User: How can a binder grip an exposed β-strand edge, where backbone groups need hydrogen bonds and greasy side chains lie among charged ones? My target is a DUF2835 domain-containing protein from unclassified Gammaproteobacteria.

Target: MPRKFKFNLKLSAEKVQHIYGGQARYILVYTDDGISLQLPASNFRQYVTERGIHGQFEVEIDDKNKLISLRII

Starting minibinder: MAFFSFSRGEQNVAILMDDPSDEAVRALVRDLRRIAGSREGVEELIREMYEQLREDDPEEADEFYEIFRRILDEE

The two are predicted to dock like this:
């Protein structure tokens, strides 16, 4: 059964450059509940602006912890 | 929001933590043990994270480190 998690990102353009300039393939996101999510960095690329990445995101993963969807809400 | 990144060999790892809660740090320590393979390696990675966090928010960095030390010592 798929699981959905929400988290907020407020990353400056400088921090986004560190992620993509460092060629990170994955971003590890830790929720307050102690869930760790390994999300492909490429899935966040479409939300990058000149100001970085800002917004509340919802991620859906399957029972094998594979990403089903990632969207801004 | 805590953000830090570090190199592990030829790979770079980016880590995001919304709030530094006991549960979030516990999950992070669990992952770092797998990544680093030793307690010394985990401590080195956490030190790097602390240094990056204190550049932006020294109080949040101190809070994160206090939680980390407590979680690590629970073993």
């Amino acid at each position: 059964m798929p699981r959905k998690f929400k988290f907020n990102l407020k990353l400056s353009a400088e921090k986004v450059q560190h992620i993509y300039g460092g060629q990170a393939r994955y971003i590890l996101v830790y929720t307050d509940d102690g869930i760790s999510l390994q999300l492909p960095a490429s899935n966040f690329r479409q939300y990058v602006t000149e100001r970085g990445i800002h917004g509340q995101f919802e991620v859906e993963i399957d029972d094998k912890n594979k990403l089903i969807s990632l969207r801004i809400i | 929001m805590a953000f830090f990144s570090f190199s592990r060999g030829e790979q770079n790892v980016a880590i995001l933590m919304d709030d530094p809660s006991d549960e979030a740090v516990r999950a992070l320590v669990r992952d770092l043990r797998r990544i680093a393979g030793s307690r010394e390696g985990v401590e080195e990675l956490i030190r790097e994270m602390y240094e990056q966090l204190r550049e932006d928010d020294p109080e949040e960095a101190d809070e994160f480190y206090e939680i980390f030390r407590r979680i690590l010592d629970e073993e």

Reply: This binder pairs its second strand with the target's backbone at Leu28 and Tyr30, and lays its first helix against that tyrosine. All structures and outcomes here are a model's predictions, plausible but untested by experiment.

User: What does Ala24Glu do? This first-helix alanine only grazes target Tyr30, Thr31, Asp32 and Gly34.

Reply: The mutant is predicted to bind worse and has no reliable placement. Glutamate may be too bulky here, or repelled by target Asp32.

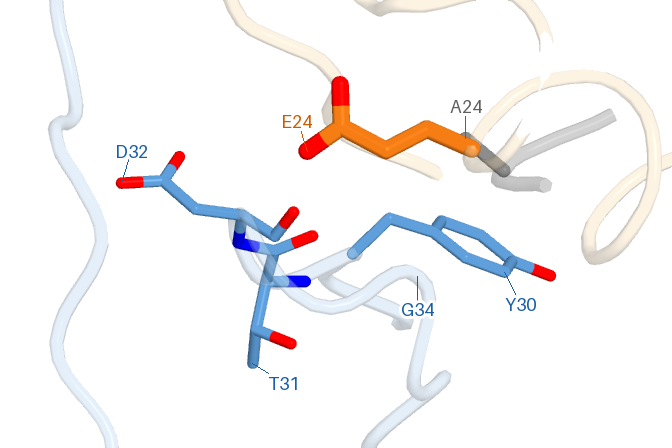
Ala24Glu, with the old side chain gray, the new orange, and target Tyr30, Thr31, Asp32 and Gly34 blue. Here and below, any dashes link polar atoms that lie close in one sampled model; the text goes by what most predictions agree on, which may be fewer bonds.

User: And Leu16Ile? This second-strand leucine touches target Leu9, Ile27 and Val29, and pairs with the backbone of Leu28 and Tyr30.

Reply: It is predicted to improve binding and becomes the baseline, the design that changes are added to and judged against. The contacts stay the same, but isoleucine's β-branched shape may favor the strand conformation.

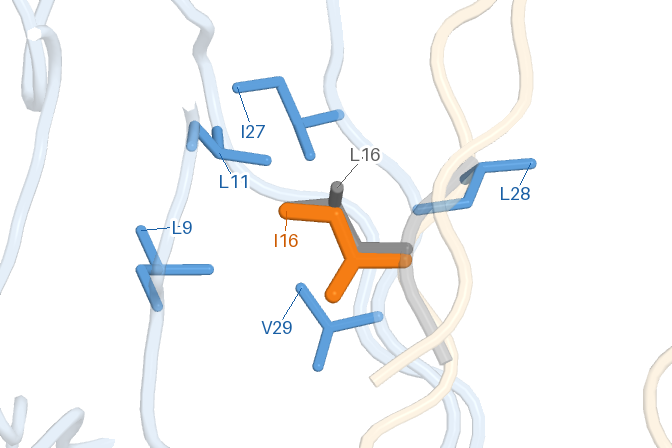
Leu16Ile among target Leu9, Leu11, Ile27 and Val29.

User: What about Asn12Leu, where the strand's asparagine hydrogen-bonds to target Gly22's backbone?

Reply: Predicted binding hardly moves, so the baseline stays. Leucine touches target His18, Ile19, Gly22 and Ala24, and binder Ser5 gains a hydrogen bond to that histidine, perhaps offsetting the lost one.

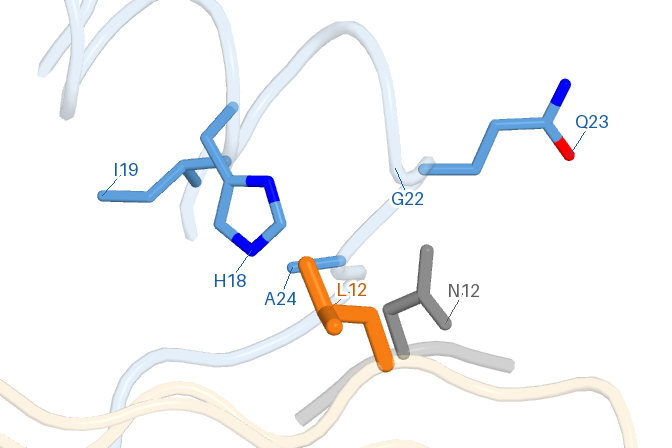
Asn12Leu beside target His18, Ile19, Gly22 and Ala24.

User: Next door, binder Gln11 rests against target Arg25. How does Gln11Arg fare?

Reply: It is predicted to bind about as well and is not kept. Arginine hydrogen-bonds to target Gln23's backbone, but repulsion from target Arg25 may cancel the benefit.

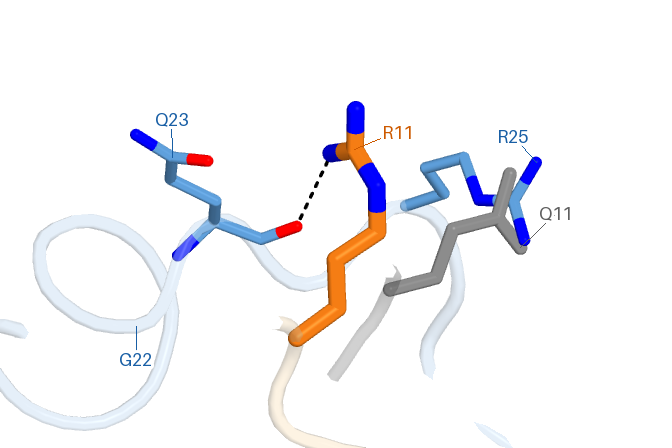
Gln11Arg near target Gly22, Gln23 and Arg25.

User: What of Glu23Asp+Leu28Pro? In the first helix, the glutamate touches target Asp33 and the leucine target Tyr30.

Reply: Together they are predicted to impair binding, and the docking becomes uncertain. Proline could break the helix, though neither change is tested alone.

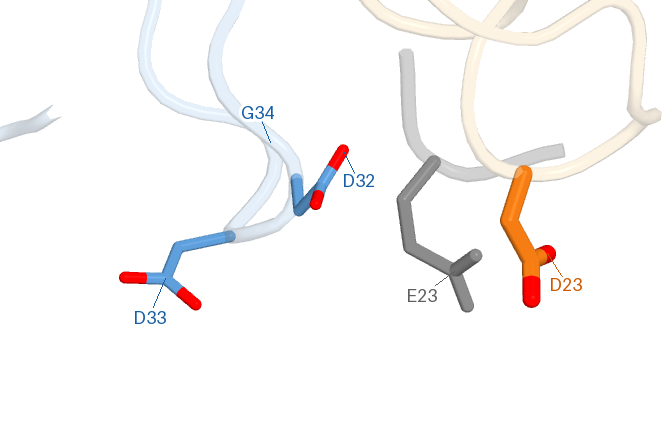
Glu23Asp beside target Asp32, Asp33 and Gly34.

User: And Asp18Lys+Ala24Glu? The loop aspartate pairs with target Tyr30's backbone, while the alanine brushes the target around Asp32.

Reply: This mutant is predicted to bind far worse, with no dependable arrangement. Ala24Glu is already unfavorable alone, and lysine may add to the damage by disturbing the end of the strand pairing.

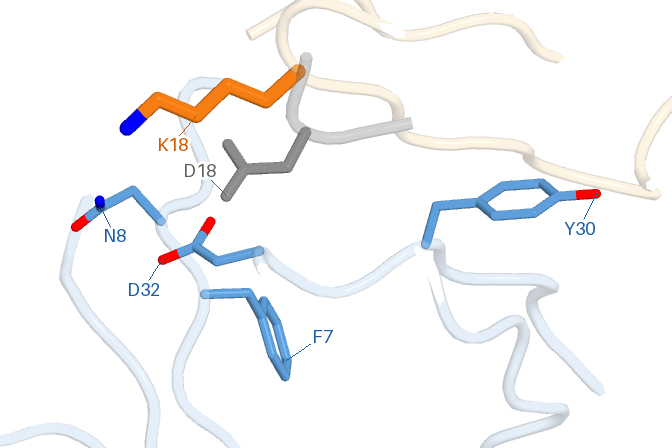
Asp18Lys with target Phe7, Asn8, Tyr30 and Asp32.

User: What does Glu23Pro do at the contact with target Asp33?

Reply: Predicted binding is essentially unchanged, and the baseline stands. Proline keeps that contact and is probably tolerated because it sits near the helix's start.

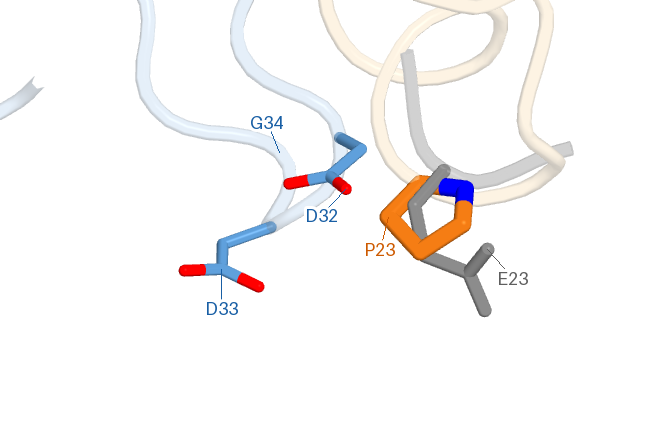
Glu23Pro against target Asp32, Asp33 and Gly34.

User: How about Asn12Ser+Ile16Val? The asparagine bonds to target Gly22, and the isoleucine meets target Leu9, Ile27 and Val29.

Reply: The pair is predicted to bind similarly and is set aside. Serine preserves the hydrogen bond. Valine loses target Val29 but keeps the backbone pairing, consistent with β-branching suiting this position.

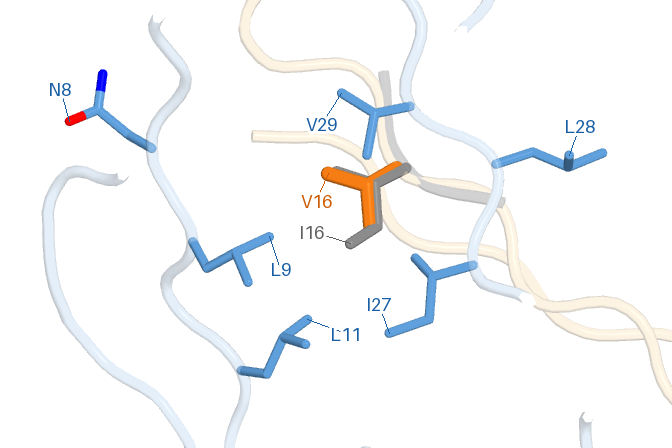
Ile16Val among target Leu9, Leu11, Ile27 and Val29.

User: And Ala14Ile? This strand alanine touches target Ile27 and pairs with target Leu28's backbone.

Reply: The change is predicted to improve binding greatly, giving a new baseline. Isoleucine keeps both contacts and reaches target Ile19, probably filling hydrophobic space that alanine leaves open. Binder Phe3 also gains contact with target His18, and binder Ile16 with target Leu11.

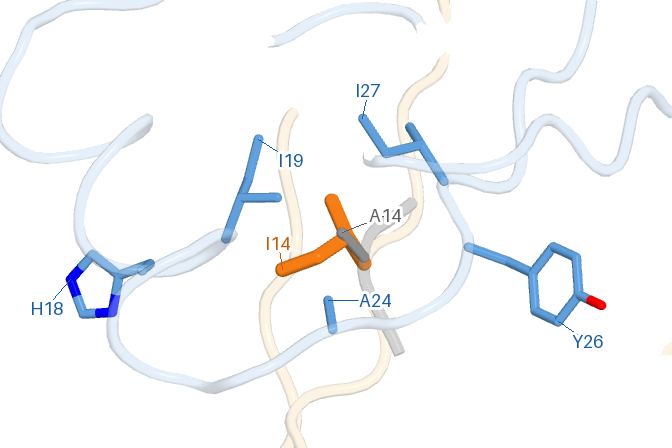
Ala14Ile with target His18, Ile19 and Ile27.

User: What about Asp18Ser+Ser21Met in the loop? The aspartate touches target Phe7 and bonds to the backbones of target Asn8 and Tyr30; the serine bonds to target Asp32's backbone.

Reply: It is predicted to bind far worse. Binder Ser18 barely reaches the target, and Met21 touches target Asp32 without the hydrogen bond. Losing these polar anchors probably loosens the loop, though either change could dominate.

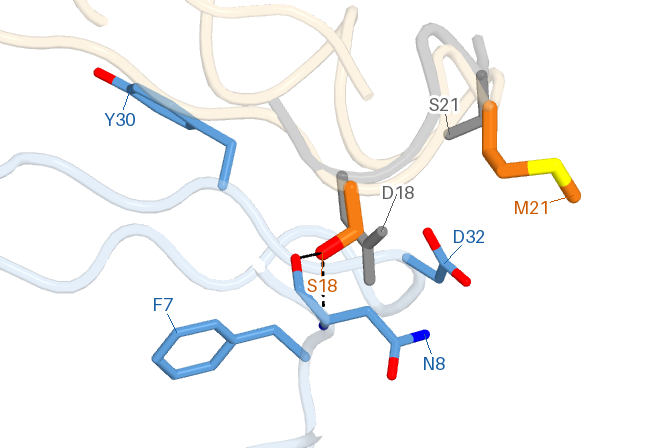
Asp18Ser+Ser21Met near target Phe7, Asn8, Tyr30 and Asp32.

User: And Gln11Arg+Ser21Asn? The glutamine now lies against target Gln23 and Arg25, and the serine holds target Asp32's backbone.

Reply: This mutant is predicted to bind better, and both changes enter the baseline. Arginine bonds to target Gln23's backbone, while asparagine preserves the serine's bond. Binder Asp18 gains a hydrogen bond to target Asn8 and loses its pairing with target Tyr30. Gln11Arg alone is neutral on an earlier baseline, so the gain could reflect asparagine, the combination or the new context.

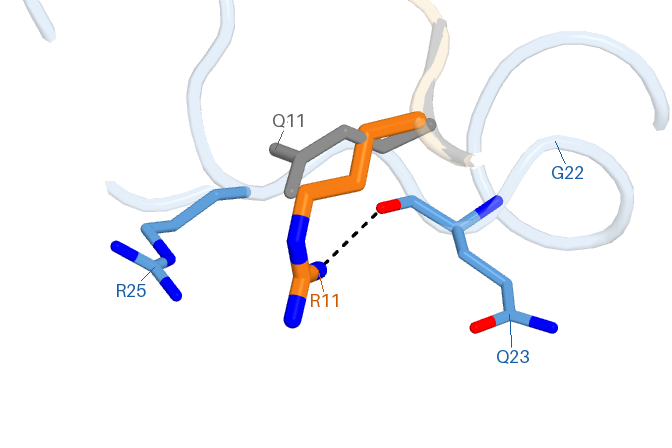
Gln11Arg beside target Gly22, Gln23 and Arg25.

User: What does Asn12Leu do on this baseline, where the asparagine bonds to the backbones of target His18 and Gly22?

Reply: Here it is predicted to impair binding. Leucine touches target His18, Gly22 and Ala24 without those bonds, and binder Arg11 loses its bond to target Gln23. There seems to be a larger polar network to lose than before.

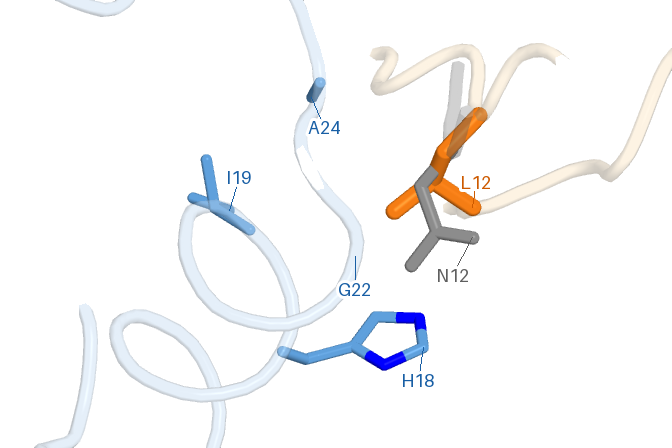
Asn12Leu with target His18, Ile19, Gly22 and Ala24.

User: And Glu66Arg, at a third-helix position with no lasting target contact?

Reply: Binding is predicted to stay level, so the change is dropped. Arginine also makes no steady contact, probably lying too far away to matter.

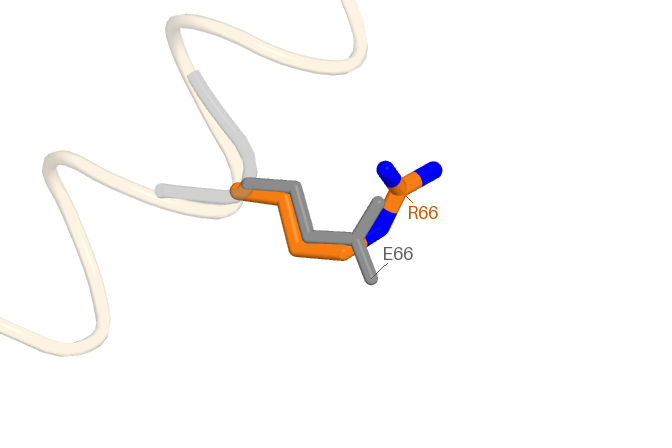
Glu66Arg, with no target residue close enough to draw.

User: How does Glu23Pro+Glu75Gln fare? Binder Glu23 touches target Asp33, while the terminal glutamate has no stable target partner.

Reply: The mutant is predicted to bind far worse and cannot be placed with confidence. The contacts do not explain this, especially as Glu23Pro alone is neutral on an earlier baseline.

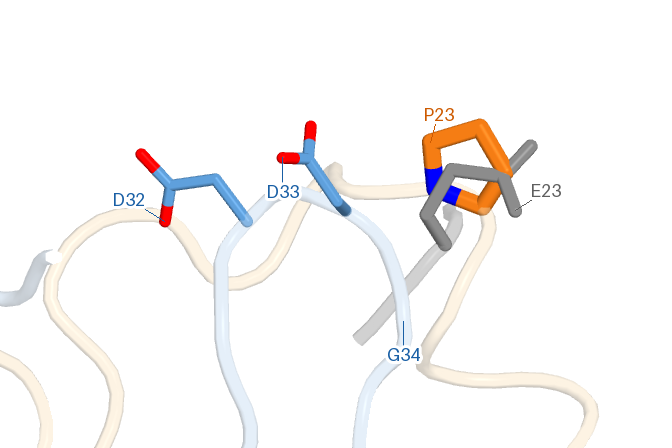
Glu23Pro, overlaid on the earlier design's pose, near target Asp32, Asp33 and Gly34.

User: What about Glu10Leu? This loop glutamate skims target Gly22 and Gln23.

Reply: It is predicted to impair binding severely. Leucine finds no steady partner, and contacts vanish between binder Ser5 and target His18, binder Ile16 and target Leu11, and binder Asp18 and target Asn8, which lose a hydrogen bond. Altering the loop may shift how the sheet sits.

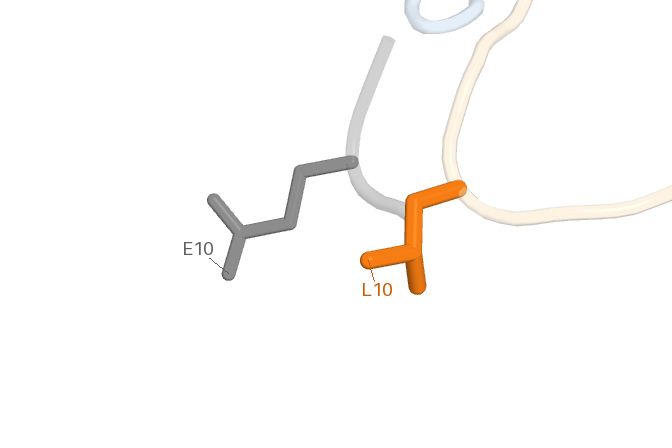
Glu10Leu, with the old binder overlaid on the new pose and no target residue near enough to draw.

User: And Arg8Tyr, where the first-strand arginine has no persistent target contact?

Reply: It is predicted to bind about equally, leaving the baseline in place. Tyrosine does not engage the target either, and binder Asp18 regains its pairing with target Tyr30 without evident benefit.

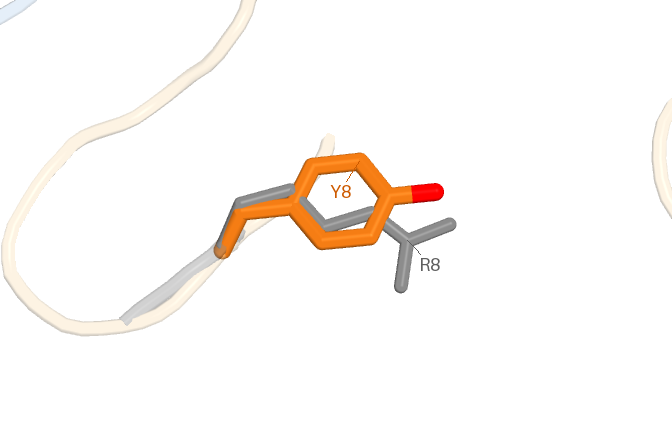
Arg8Tyr, with no target residue within drawing range.

User: Which design is best overall?

Reply: The one carrying Gln11Arg+Ala14Ile+Leu16Ile+Ser21Asn is predicted to bind far better than the start, with a confidently modelled interface.

Its sequence: MAFFSFSRGERNVIIIMDDPNDEAVRALVRDLRRIAGSREGVEELIREMYEQLREDDPEEADEFYEIFRRILDEE

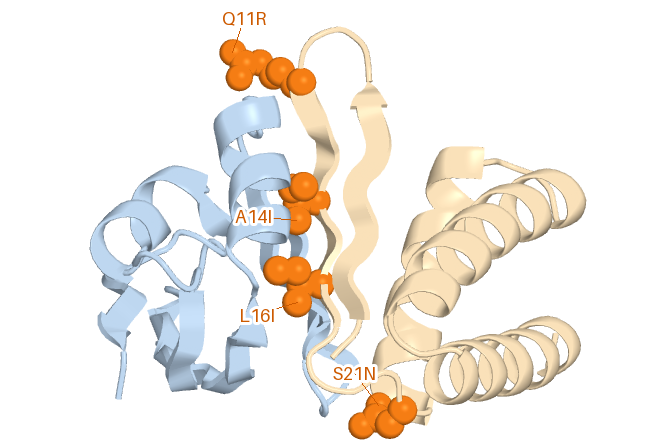
The final complex, with the target pale blue, the binder pale orange and the changed side chains as orange spheres.

User: So what does this target want from a binder?

Reply: The predictions favor a strand paired with target Leu28 and Tyr30, carrying β-branched hydrophobic side chains. Binder Ile14, the largest single gain, covers target Ile19 and Ile27, while binder Ile16 meets target Leu9 and Leu11. Binder Ile15, Met17, Ala27, Leu28 and Asp31 surround target Tyr30, and binder Phe3 and Asp56 engage the target's helix, although their individual contributions are untested.

At the edges, the predictions favor polar side chains that hydrogen-bond to the target's backbone, as binder Arg11, Asn12, Asp18 and Asn21 do. They argue against glutamate at binder position 24, leucine at 10, and leucine at 12 once its polar network has formed. Proline at binder position 28, replacing Asp18, methionine at 21 and Glu23Pro+Glu75Gln also look risky, though that evidence comes only from paired changes.